# Editing a nanobody against an acyl carrier protein

The target is an acyl carrier protein from Burkholderiales, a type of protein that carries growing acyl chains between enzymes.

Target sequence: MNASPSQTASLQADTVSDWLVDYLARKLSIDPKKIDTEATFAEYGVDSMIAIVMSGDLSSWAACDLNPTALYEYPSISALSQHICELKGQGALAAGSMA

Starting nanobody: EVQLVESGGRLVRTGGSLRLSCAASGFTDSILAEGWFRQAPGKEREVVAAIRVSDGITWHADFVKGRFTISRDNAKNTVYLQMNSLKPEDTAVYYCAAAVSDDEGPEISYWGQGTQVTVSS

Structure prediction before any mutation:
């Protein structure tokens, strides 16, 4: 009897993106429907201290180790979401495909 | 309910060293991260270094890498900034800041009063 081999499909890039959209919209008090996942965190006014804290929150939620510089290296929601998927061991979620 | 008190800022010569301290008191169990910011006259405040309390991971801005080091003494709830190889452009008021979590996520909710660092040529 094998346990499910991996839960990385449950942490797809879209799931990470939704989490980041909700996080950013709540933190900045803006409409989540107005968030452009391709825009940079800096374009949304995320200062460097908040970015450092966000990387910790994201690391904790996704159960992965993030460099504190992650939001600078992957400066949009879409880029960071892809990176998180890859850290969790599944790059097959590329191109935003839902399974 | 958290108080932050910086100390250690003074006049030093180019190439000198200085250590800043930031003591936290009050309800410090809520602190997620601490950091140092600086603000020179007529400039925007900028983050210099940060430390995540849960695991001690540190971050330093590129303009201070190799020269400044953030550290934390968990027993004393005190954060330090060791500043080496100081340059005139490091002249600024240095602020300690703490991020806490609330219902809407993390926020930088506490700032110290600032301590002046002046680097003379």
């Amino acid at each position: 009897m094998n346990a499910s081999p991996s839960q990385t499909a449950s942490l797809q890039a879209d799931t990470v993106s939704d989490w980041l959209v909700d996080y950013l919209a709540r933190k900045l008090s803006i409409d989540p429907k107005k968030i452009d996942t391709e825009a940079t965190f800096a374009e949304y006014g995320v200062d460097s201290m908040i970015a450092i804290v966000m990387s910790g929150d994201l690391s904790s939620w996704a159960a992965c180790d993030l460099n504190p510089t992650a939001l600078y290296e992957y400066p949009s929601i879409s880029a960071l979401s892809q990176h998180i998927c890859e850290l969790k061991g599944q790059g097959a979620l590329a191109a935003g495909s839902m399974a | 309910e958290v108080q932050l008190v910086e100390s250690g800022g003074r006049l030093v010569r180019t190439g000198g060293s200085l250590r800043l301290s930031c003591a936290a008191s009050g309800f410090t169990d809520s602190i997620l991260a601490e950091g140092w910011f600086r603000q020179a006259p007529g400039k925007e405040r900028e983050v210099v270094a940060a430390i995540r309390v849960s695991d001690g991971i540190t971050w330093h801005a590129d303009f201070v890498k190799g020269r400044f080091t953030i550290s934390r003494d968990n027993a004393k709830n005190t954060v330090y900034l060791q500043m080496n190889s100081l340059k005139p452009e490091d002249t600024a008021v240095y602020y300690c800041a703490a991020a806490v979590s609330d219902d809407e996520g993390p926020e930088i909710s506490y700032w110290g009063q600032g301590t002046q660092v002046t680097v003379s040529s």

The site on the target includes helical residues from Y23 to L28 and from S48 to G56, along with loop residues S29, D47 and N67 to T69. Numbering runs sequentially along each chain, with no antibody scheme applied. All structures and binding outcomes here are computed predictions, not measurements. Each step edits the parent, meaning the best design so far.

Step 1. Relative to the parent, T58A is predicted to leave complex formation unaffected. Threonine and alanine at this CDR2 position both only graze target P68, so there seems little to gain or lose. The parent stays.

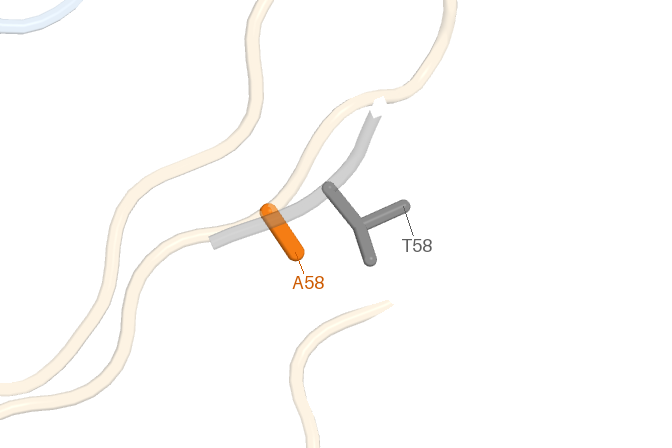
T58A, with the old side chain gray and the new one orange; target residues, blue in other close-ups, are too distant to appear. Dashes in these pictures mark polar contacts in a single prediction; a bond that most other predictions lack is treated as absent in the text.

Step 2. If we introduce A97R, we can expect steady binding. In CDR3, alanine only brushes target M49, whereas arginine rests against it and forms a salt bridge with target D47. However, binder P106 loses its contacts with target Y23, K27 and V53, which may cancel the gain. The edit is dropped.

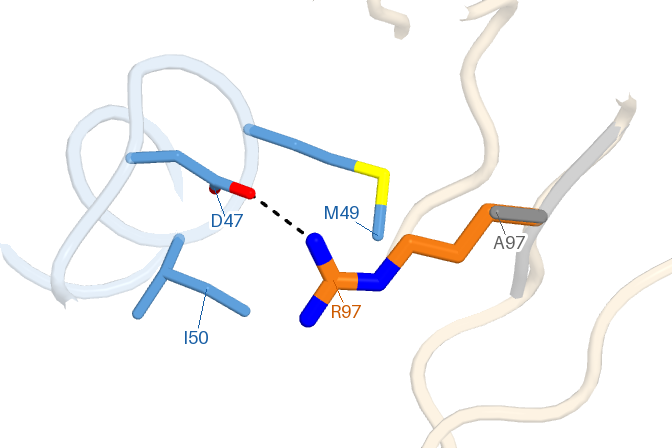
A97R near target D47, M49 and I50, with the old binder laid onto the new pose.

Step 3. Within the binder, the P106I change greatly increases predicted affinity. The CDR3 proline lies against target Y23 and V53 and makes a backbone hydrogen bond to K27. Isoleucine leans on that lysine, and the pose shifts: binder E107 now hydrogen-bonds to target Y23 and pairs backbone to backbone with K27, while binder I108 draws back from target M49 and I50. Removing the rigid proline may let the loop settle differently. This variant becomes the parent.

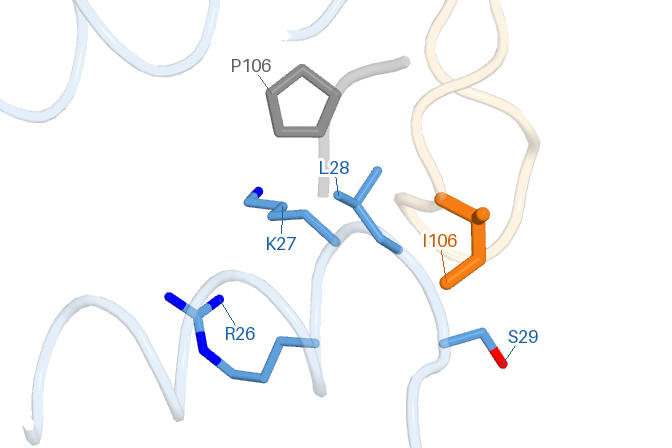
P106I near target R26, K27, L28 and S29, with the old binder laid onto the new pose.

Step 4. The effect of S109M on predicted binding is strongly negative. This CDR3 serine hydrogen-bonds to target D47 and nestles against M49 and I50. Methionine lacks the hydroxyl and may be too long, but the variant has no reliable pose in which to check this. Serine stays.

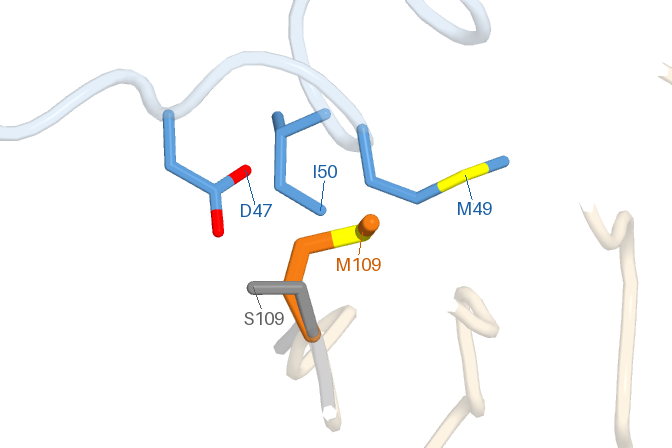
S109M laid onto the parent's pose, beside target D47, M49 and I50.

Step 5. The R52Y substitution enhances predicted affinity. In CDR2, arginine scarcely reaches target S60. Tyrosine lies against target I52 and G56 and hydrogen-bonds to the I52 backbone, so a ring tipped with a hydroxyl appears to suit this stretch of helix. The edit is carried forward.

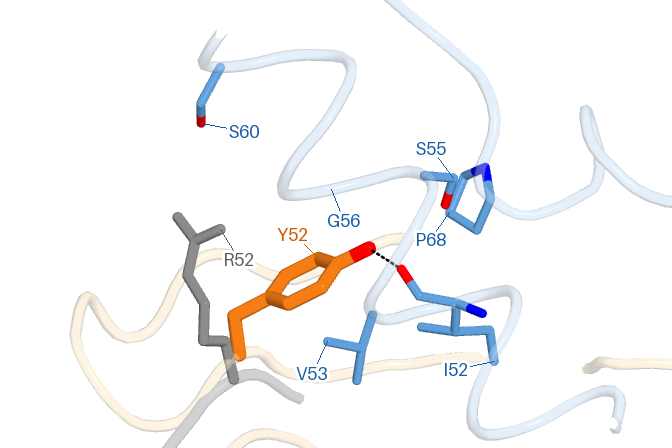
R52Y among target I52, V53, S55, G56, S60 and P68.

Step 6. The E107Q variant is predicted to bind about as well as the parent. Glutamine keeps this CDR3 residue's hydrogen bonds to target Y23 and the K27 backbone, and removes a negative charge close to target D57. That repulsion apparently costs little. The parent is unchanged.

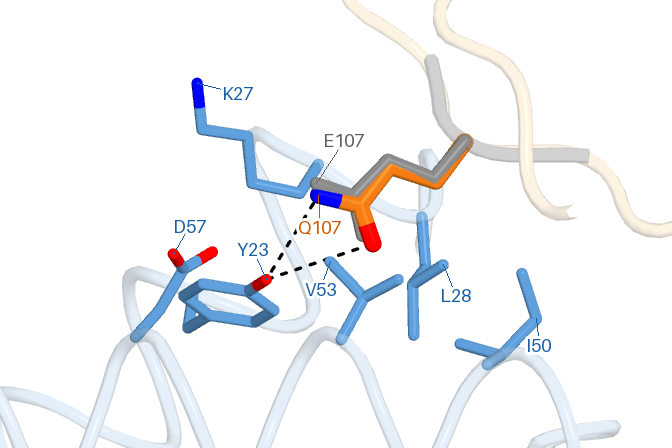
E107Q among target Y23, K27, L28, I50, V53 and D57.

Step 7. Relative to the parent, G35L with Y52H is predicted to strongly disfavor complex formation. The CDR1 glycine makes only faint contact with target M49, while the tyrosine holds target I52 and G56. Leucine may crowd the interface, or histidine may fail to replace tyrosine, but no dependable pose emerges and the effects cannot be separated. Neither edit is kept.

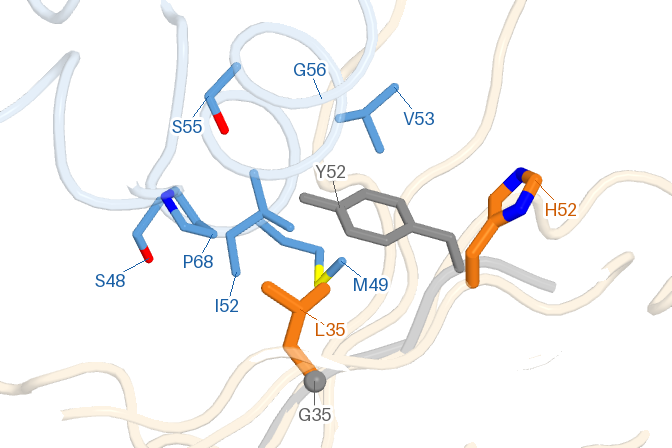
G35L and Y52H laid onto the parent's pose, near target residues including M49, I52 and G56.

Step 8. If we introduce A33M, we can expect looser binding. The CDR1 alanine skims target M49 and V53, and methionine presses against both, as well as target I52. Yet binder A50 and Y52 lose their hold on I52, including the tyrosine's hydrogen bond. The added bulk seems to displace more valuable contacts, and alanine stays.

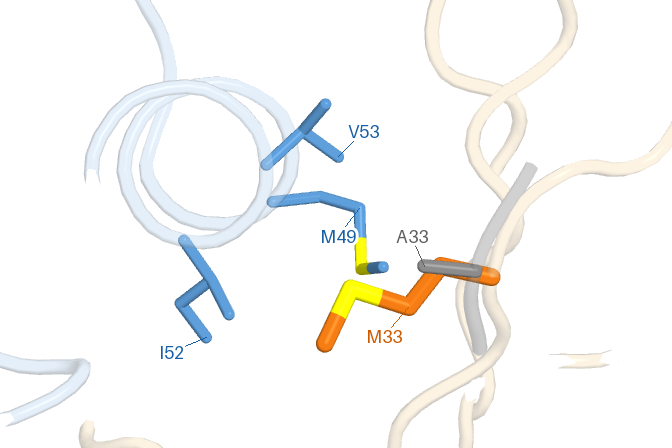
A33M beside target M49, I52 and V53.

Step 9. Within the binder, the I108S change does not appreciably alter predicted affinity. Either side chain makes only glancing contact with target I50, suggesting that this CDR3 position contributes little in the current pose. The parent keeps isoleucine.

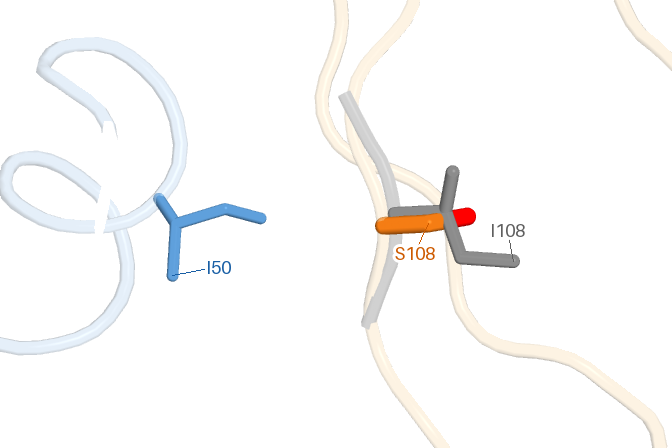
I108S beside target I50.

Step 10. The effect of E107Y on modelled binding is neutral. Tyrosine keeps the backbone pairing with target K27 and reaches V53, while binder I106 gains contact with target L28. Losing the hydrogen bond and packing with target Y23 may offset these gains. The edit is set aside.

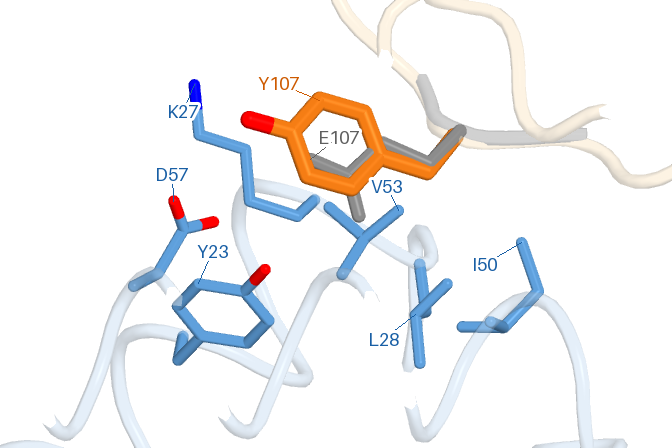
E107Y among target Y23, K27, L28, I50, V53 and D57.

Step 11. The A99I substitution sharply reduces predicted affinity. This CDR3 alanine already sits against target M49, so a larger, branched side chain probably has no room. The variant cannot be placed on the target with confidence, and alanine is retained.

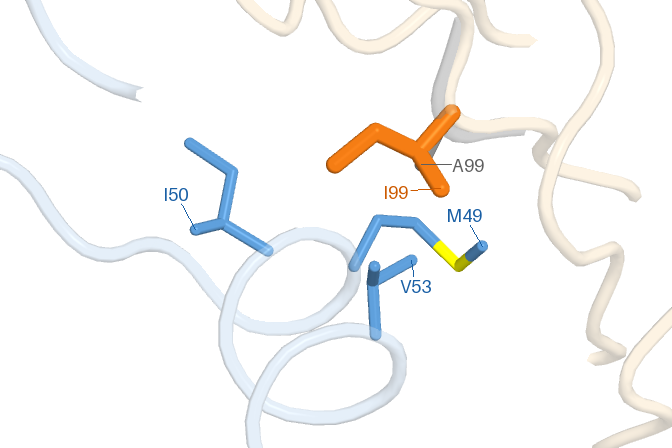
A99I beside target M49, I50 and V53.

Step 12. The Y52L variant is predicted to bind far worse. Leucine hardly reaches target I52 and G56 and cannot supply tyrosine's hydrogen bond. Binder W111 also loses contact with target M49. Hydrophobic character alone appears insufficient here, and tyrosine stays.

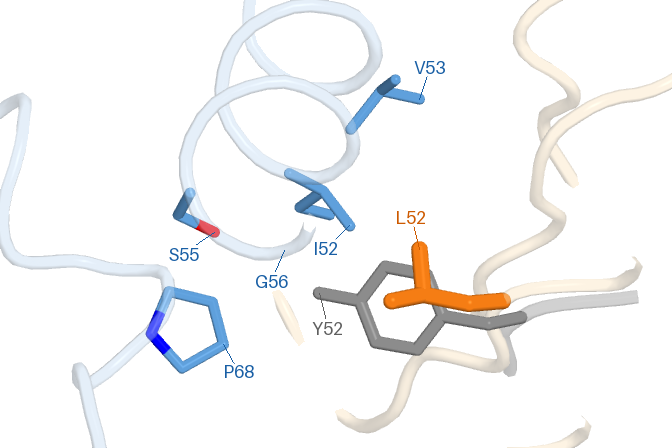
Y52L among target I52, V53, S55, G56 and P68.

Step 13. Relative to the parent, A33Y with I106N is predicted to strongly disfavor complex formation. In the parent, the alanine lightly touches target M49 and V53, and the isoleucine rests on target K27. The variant has no trustworthy pose. Crowding at binder position 33 would agree with step 8, but polar asparagine could also pack poorly, so neither edit can be singled out. Both are dropped.

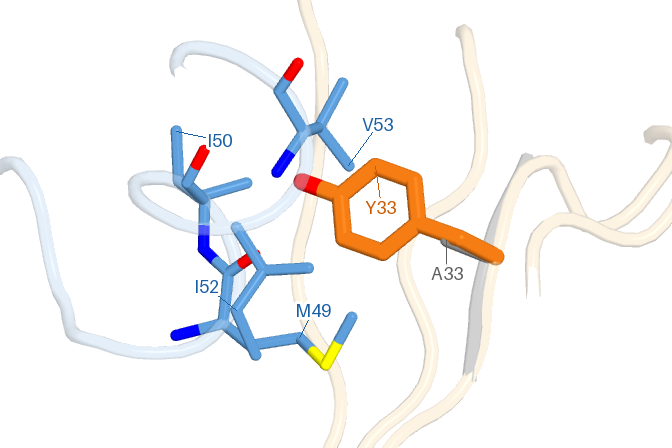
A33Y laid onto the parent's pose, beside target M49, I50, I52 and V53.

Step 14. If we introduce I57R and E107L together, we can expect tighter binding. In CDR2, isoleucine has no consistent target contact, and arginine only grazes target G56. Leucine gives up glutamate's hydrogen bond to target Y23 but fits against Y23, K27, I50 and V53, keeping the backbone pairing with K27. This broader nonpolar contact is a plausible explanation, although neither edit is tested alone. Both enter the parent.

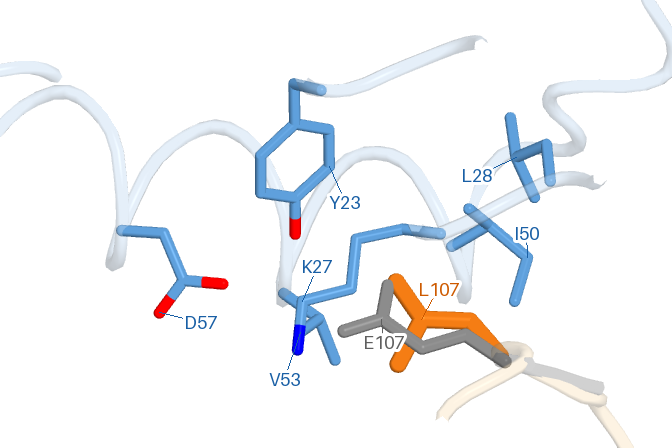
E107L among target Y23, K27, L28, I50, V53 and D57.

Step 15. Within the binder, the S109T change decreases predicted affinity. Threonine preserves the hydrogen bond to target D47 but loses contact with I50. Although binder Y52 gains a hydrogen bond to target S55, binder W111 loses its own to D47, along with its packing against target M49. Even one extra methyl group seems to disturb this corner. Serine is kept.

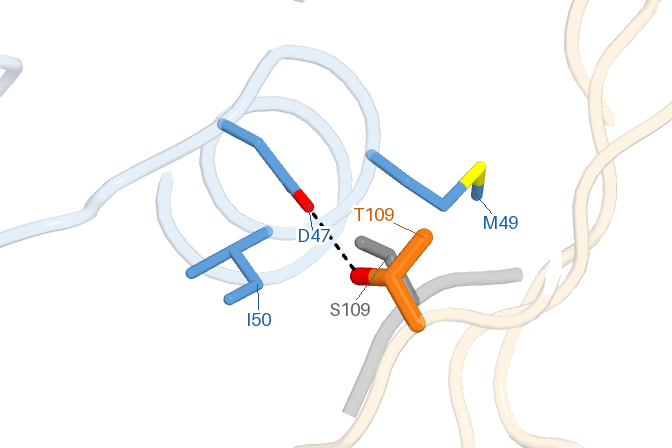
S109T beside target D47, M49 and I50.

Step 16. The effect of S109I on predicted binding is negative. Isoleucine still meets target M49 and I50, but neither it nor binder W111 hydrogen-bonds to target D47. Binder L107 also slips from target Y23 and I50 toward L28. These losses probably outweigh the new contacts, and the parent stands.

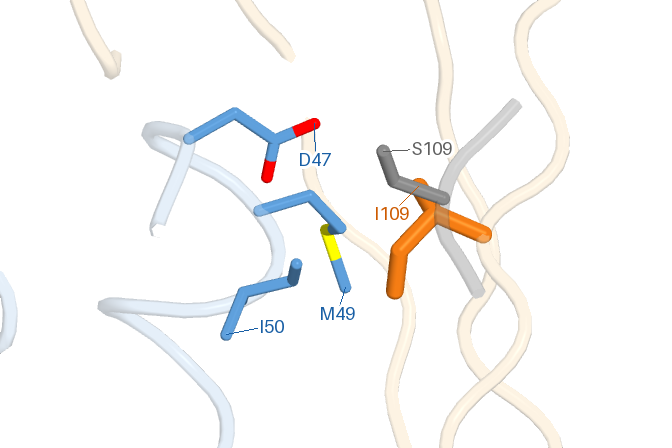
S109I beside target D47, M49 and I50.

The best design comes from step 14 and carries R52Y, I57R, P106I and E107L. It is predicted to bind far better than the start, with a confidently modelled interface.

Final sequence: EVQLVESGGRLVRTGGSLRLSCAASGFTDSILAEGWFRQAPGKEREVVAAIYVSDGRTWHADFVKGRFTISRDNAKNTVYLQMNSLKPEDTAVYYCAAAVSDDEGILISYWGQGTQVTVSS

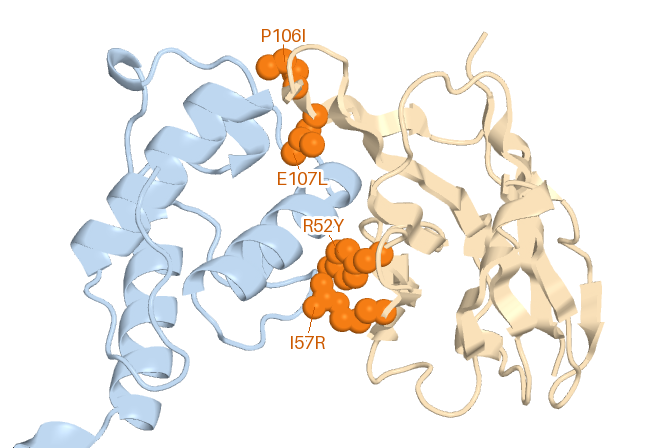
The whole final complex, with the target pale blue, the binder pale orange and the side chains that differ from the start as orange spheres.

Against this target, the predictions favor nonpolar coverage of its M49, I50, I52 and V53, secured by a few hydrogen bonds. Binder position 52 does best with tyrosine, which both packs against the helix and bonds to its backbone. In CDR3, they favor isoleucine at 106 against target K27, and a backbone pairing with K27 from position 107, where leucine is preferred, at least alongside binder R57. Binder S109 and W111 share hydrogen bonds to target D47, while binder L32, F37, A50 and W59, never edited here, complete the interface.

The predictions also favor keeping binder positions 33, 99 and 109 small, with alanine at the first two and serine at the last. Avoid added bulk there, and avoid gaining contacts at the expense of the hydrogen bonds to target D47 and the I52 backbone.